Student: How does a small helical protein grip a surface made mostly of greasy side chains, with few charges to guide it? The target is the large subunit of exodeoxyribonuclease VII from Verrucomicrobiales, possibly just one domain of it.

Target sequence: MDLFSRPKTPEEKTLSVTQLLRRMKNLLEVQVGEVWIEGEVSNLKKQGSGHWYFSLKDEGAQIQCAMFGARKRQGAEALEDGAKVRIFAEASVYEARGQLQVIVQKGGARWHG

Starting minibinder, 65 residues: PPSPRERVFNEMTEIYESLRRRGGVSSGTYQILDFLIAAMARQSSGDPELSRRFRELREKLRELQ

Computed backbone of the complex, before any changes:
């Protein structure tokens, strides 16, 4: 019997919380990667560090966004509370809280006809 | 052999089973998995059967809340 090809037992499949979060983070980073997301900016906070945090929302959901070194990034000037924007962001996990987070690379105003 | 996306489906099924054995899912973990499964279903639109399997997994995850 080849042990390396057999189905795993329940004990072999049990994940710690840390292992679970790291697996989900890796799947997000590898399989989803960077995406364009659109929505309305809310609760924009500009920290003294130069890092900005905000929510991006629509009628059905909201996600937490972090933009590191925001003043140096393309499109940062379009980000203000109430603005309807498109952001280019990496989907990730904030491991300390086990939460979905997107890391914003660049932004811009949402285009409309 | 399973395609790359089928391998992701299998891995996500293992994660789901781990949560089911624990008896539930935290809201943070739920949000992460729901986002990920929805993204995989959209990326699998060229394979309707696999896309359906991702959507079914998403519904099973909702039942753990």

Tutor: It has to match the surface's shape and find partners for any polar groups it buries. Here the target offers L20, M24, L27 and L28 on a helix, and A91, V93 and L100 on strands. The binder meets them with its first and second helices. All the structures and outcomes we discuss are computed from models of the interface, not measured.

Student: What does V8A/I32L do to the binder?

Tutor: That variant is expected to be a much weaker binder. V8 in the first helix rests on target Q31, and I32 in the second sits among target M24, V93, Q99 and L100. After the edits, no reliable pose emerges. Alanine shortens one contact and leucine moves a branch in the other, so either could spoil the fit.

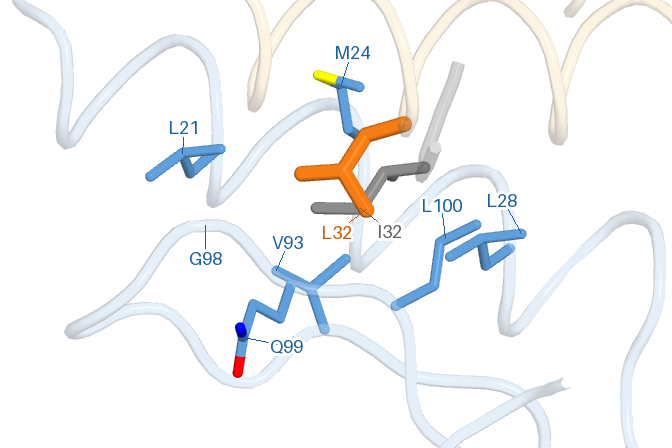
I32L near target M24, V93, Q99 and L100, with the old side chain gray, the new one orange and target residues blue. These views use one predicted model apiece and draw its polar contacts as dashes; the text counts only contacts that most of the models share.

Student: And R21Q?

Tutor: Predicted binding is about the same. R21, in the first helix, hydrogen-bonds to the backbone of target K13, which glutamine only grazes. That bond seems dispensable, and we keep the starting design.

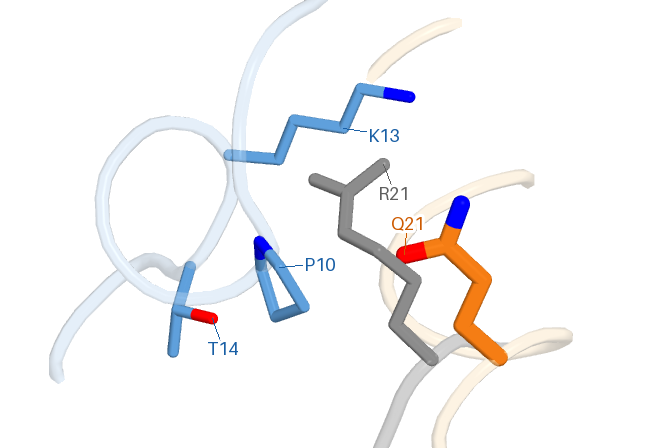
R21Q beside target P10, K13 and T14.

Student: How about I15Q/S18N?

Tutor: Expect a far weaker binder, with no dependable pose. In the first helix, I15 lies against target L20, while S18 just brushes target K13 and L15. A polar amide probably suits the leucine contact poorly, though the pair doesn't separate the edits.

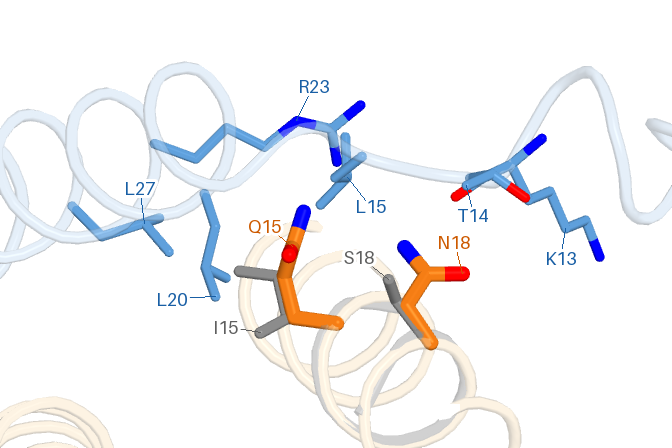
I15Q/S18N laid onto the earlier pose, near target K13, L15, L20 and R23.

Student: What happens with E14L?

Tutor: The prediction is a much weaker binder. E14, in the first helix, forms a salt bridge with target R23, whereas leucine finds no lasting partner. The bond from binder R21 to target K13 also disappears. Since R21Q gives that up harmlessly, the lost charge pair is the likelier cause.

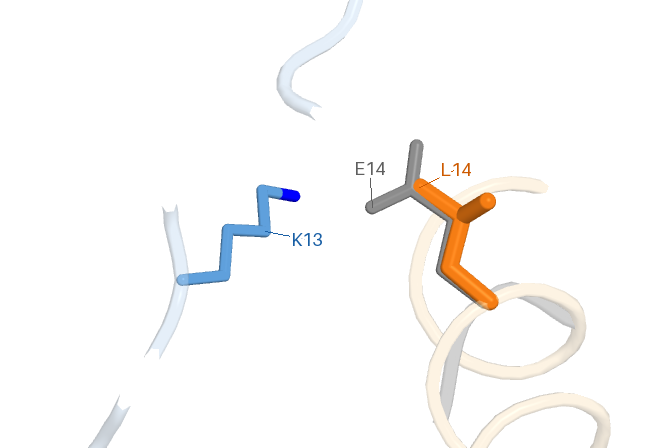
E14L near target K13, with the old binder laid onto the new pose.

Student: What about M12W/Q31E?

Tutor: It is expected to bind far more weakly, and its placement becomes uncertain. Binder M12 only skims target L27. Binder Q31, in the second helix, leans on target L100 and hydrogen-bonds to the backbone of target Q62. Glutamate lacks the amide's donor and brings a charge beside leucine, but tryptophan's bulk could also be responsible.

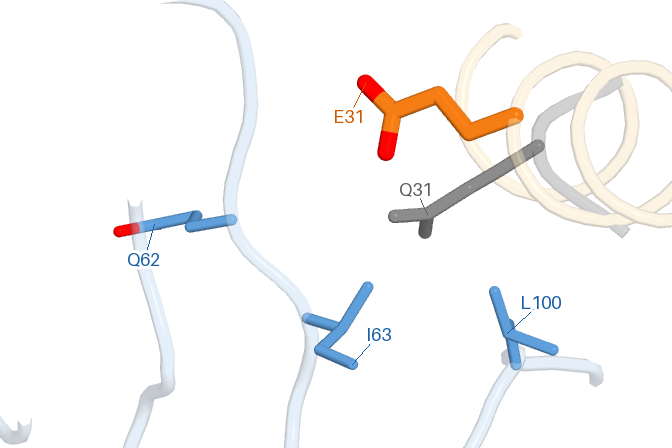
Q31E laid onto the earlier pose, near target Q62, I63 and L100.

Student: Suppose we make I32A/L33F.

Tutor: A much weaker binder is predicted, without a trustworthy pose. Both original residues press on target M24, and I32 also reaches the strands. Alanine may leave a hollow that a larger ring next door cannot fill, or the ring itself may crowd the interface.

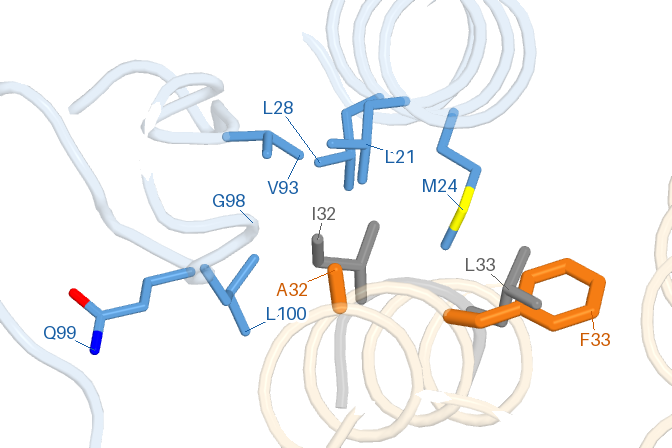
I32A/L33F near target M24, L28, V93 and L100.

Student: How does A39L fare?

Tutor: This one is expected to be a far weaker binder. A39, in the second helix, nestles against target V32, and with leucine the model cannot settle on a pose. The surfaces probably approach too closely there for the extra carbons.

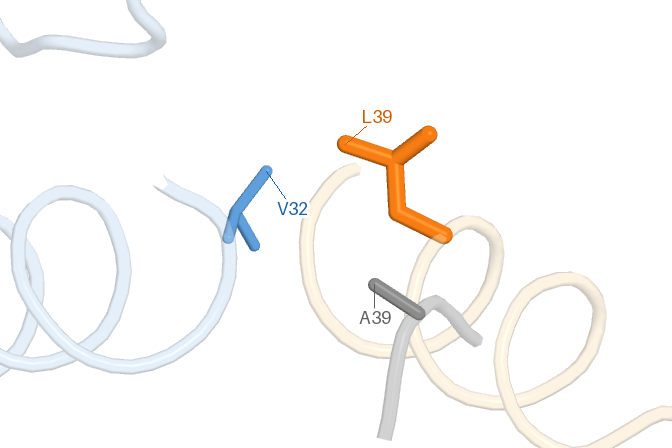
A39L beside target V32.

Student: And Q43K?

Tutor: It is expected to be a stronger binder. Q43, further along the second helix, hydrogen-bonds to the backbone of target Q31. Lysine instead lies against target V32. Its long hydrocarbon stem may cover the valine while its charged tip stays in water. We carry Q43K forward in the best design so far.

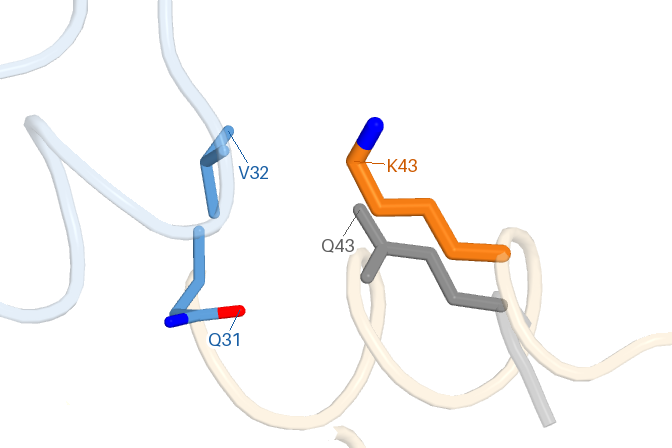
Q43K beside target Q31 and V32.

Student: What does R22I/S51R do on that background?

Tutor: Expected binding is essentially unchanged. R22, in the first helix, grazes target L15 and L20, while isoleucine holds no steady contact. Position 51, in the third helix, has none either way. Target M24 gains binder I15 as a partner and loses binder T29, perhaps an even trade. Neither edit is kept.

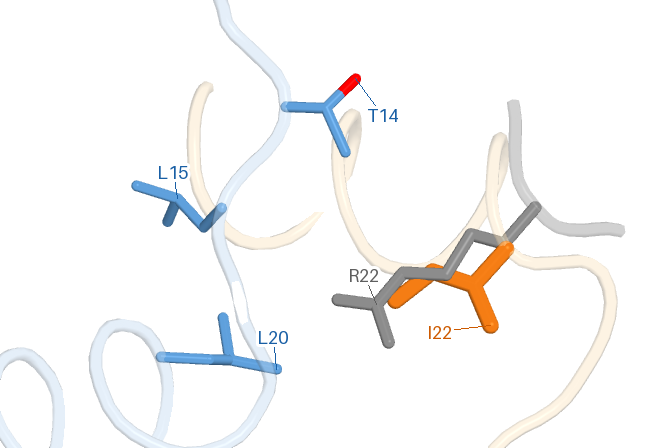
R22I near target T14, L15 and L20.

Student: What about the charge reversal R55E?

Tutor: The variant should bind about as well, by the prediction. Neither side chain at this third-helix position engages the target, which probably explains the indifference. R55 stays.

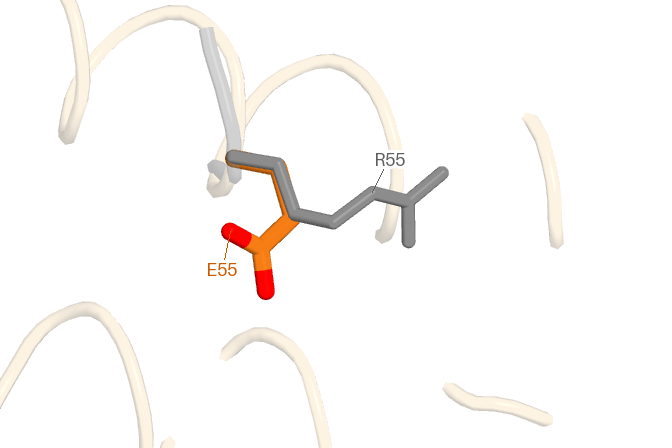
R55E, with no target residue close enough to draw.

Student: And P1H?

Tutor: No real change in binding is expected. Proline and histidine both sit in the binder's opening loop without a stable target contact, and the edit is dropped.

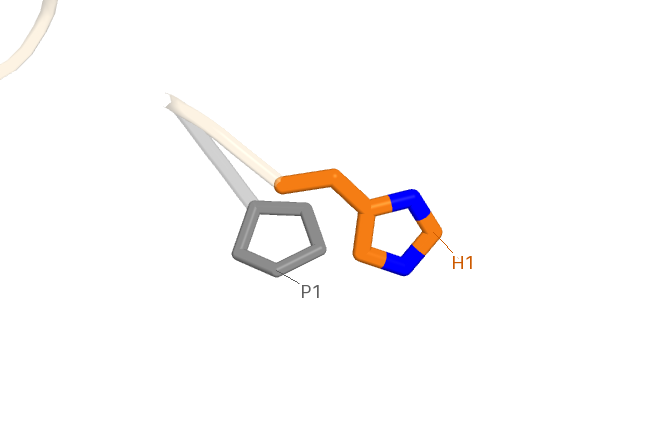
P1H, with no target residue near enough to show.

Student: How does I32W/K43Q turn out?

Tutor: It is predicted to be a much weaker binder, with no credible pose. K43Q gives up lysine's contact with target V32, but merely restores the starting residue, which supports a pose. The variant is thus the starting design plus I32W, which implicates tryptophan. Its ring is probably too large for the space between target M24, V93 and L100.

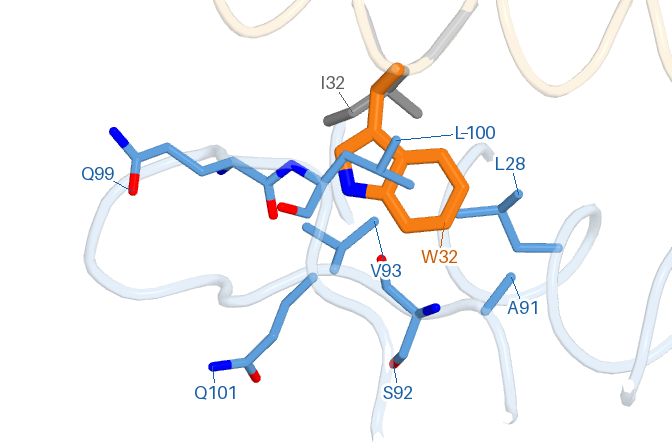
I32W laid onto the earlier pose, near target L28, A91, V93 and L100.

Student: What of G28L/L36Q?

Tutor: The expectation is a far weaker binder that the model cannot place reliably. In the second helix, G28 barely reaches target G98, and L36 covers target M24, L27 and L28. Leucine might clash where glycine leaves room, and glutamine puts an amide on a greasy patch. Either could account for it.

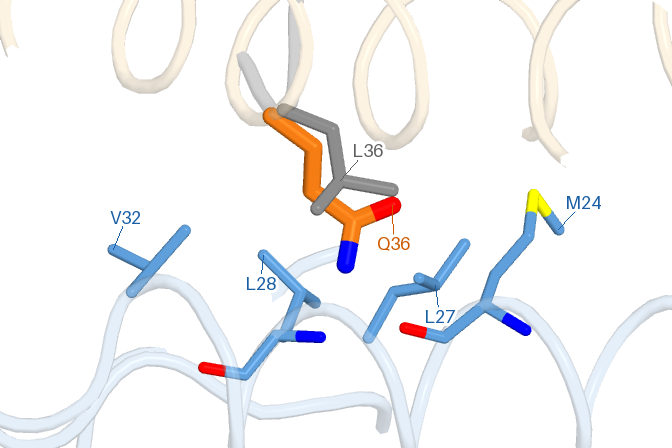
L36Q laid onto the earlier pose, near target M24, L27, L28 and V32.

Student: And I15N by itself?

Tutor: That is expected to be a much weaker binder than the best design so far. I15 packs against target L20 and R23, and asparagine leaves no convincing pose. Together with I15Q/S18N, this suggests that the position needs nonpolar bulk.

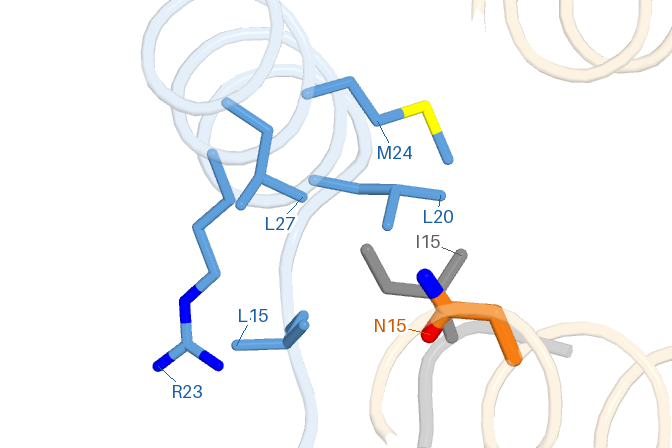
I15N near target L20, R23, M24 and L27.

Student: What does S3T do?

Tutor: Predicted binding holds about level. Neither serine nor threonine in this loop keeps contact with the target, so the added methyl seems to have nothing to act on. We keep S3.

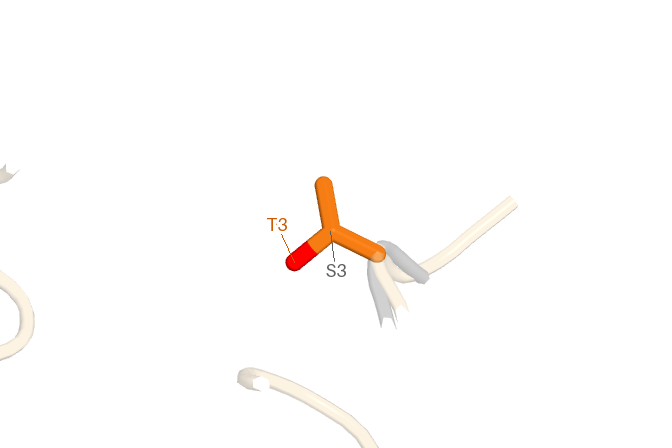
S3T, with no target residue within drawing range.

Student: How about Y30F/S51R?

Tutor: It comes out as a comparable binder in the prediction. Y30 is on the second helix but has no steady hold on the target, even without its hydroxyl. Position 51 again makes no contact, and both edits are set aside.

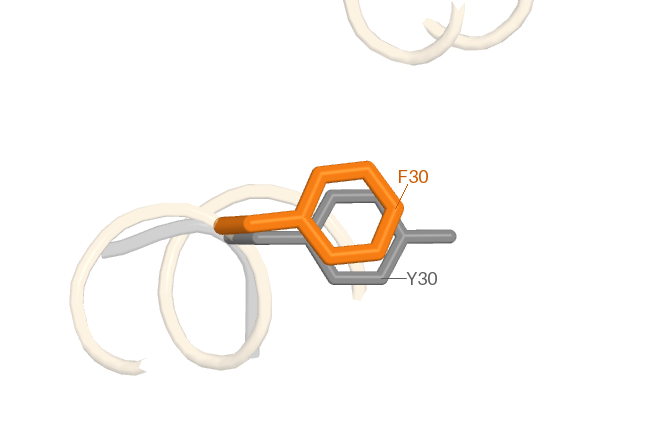
Y30F, with no target residue close enough to appear.

Student: And M12I/R22I?

Tutor: This variant is expected to be a stronger binder, and both edits are kept. I12 skims target L27 just as methionine does. I22 now packs on target V17, replacing arginine's glancing contacts with target L15 and L20. Elsewhere, binder I15 gains target M24 and binder L19 gains target L20, while binder T29 loses M24. The first helix may be seating more fully on the nonpolar surface. But R22I brings no gain alongside S51R, and M12I never appears alone, so neither gets sole credit.

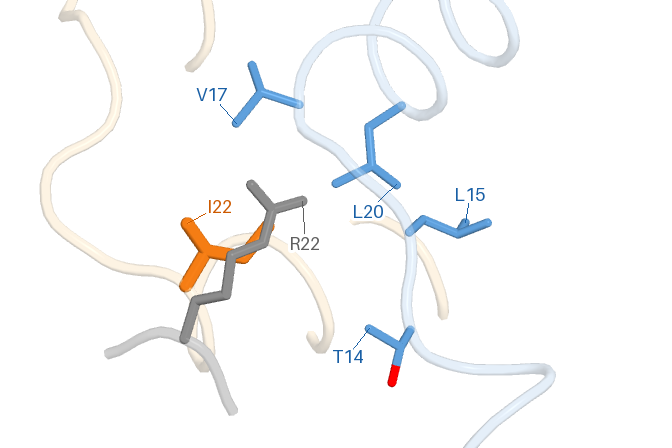
R22I near target T14, L15, V17 and L20.

Student: Which design is best overall?

Tutor: The one carrying M12I/R22I/Q43K. It is expected to be a much stronger binder than the start, and its interface is modelled with confidence.

Its sequence is: PPSPRERVFNEITEIYESLRRIGGVSSGTYQILDFLIAAMARKSSGDPELSRRFRELREKLRELQ

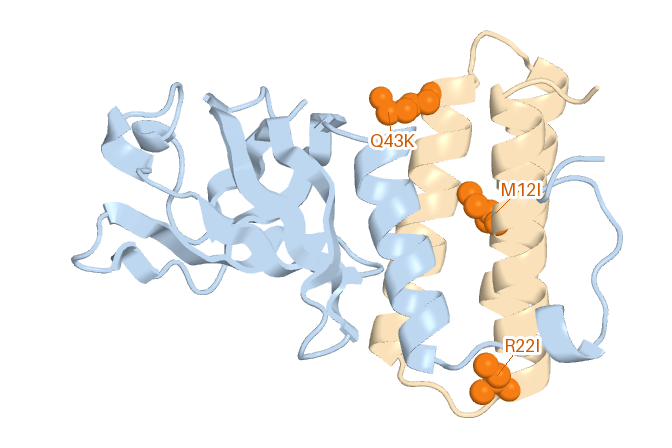
The final complex, with the target pale blue, the binder pale orange and side chains that differ from the start as orange spheres.

Student: So what does this target want from a binder?

Tutor: The predictions favor a closely fitted nonpolar face. On the binder's first helix, that means I15 against target L20, R23 and M24, extended by L19 on target L20 and I22 on target V17. On the second, I32, L33, F35 and L36 cover the patch running from target M24 and L28 to V93 and L100. Position 39 favors a small side chain against target V32, and position 43 favors lysine over glutamine.

Among polar residues, binder Q31 keeps its hydrogen bond to the target backbone, though it is never edited alone. E14 looks worth retaining, although its salt bridge is not among the final model's steady contacts.

The predictions argue against amides at binder position 15, leucine at 14 or 39, and tryptophan at 32. Paired edits also suggest caution with other replacements at 32 and with a polar residue at 36. Changes tried in the opening loop and third helix make little difference, so the models favor refining the contact face while respecting its tight spaces.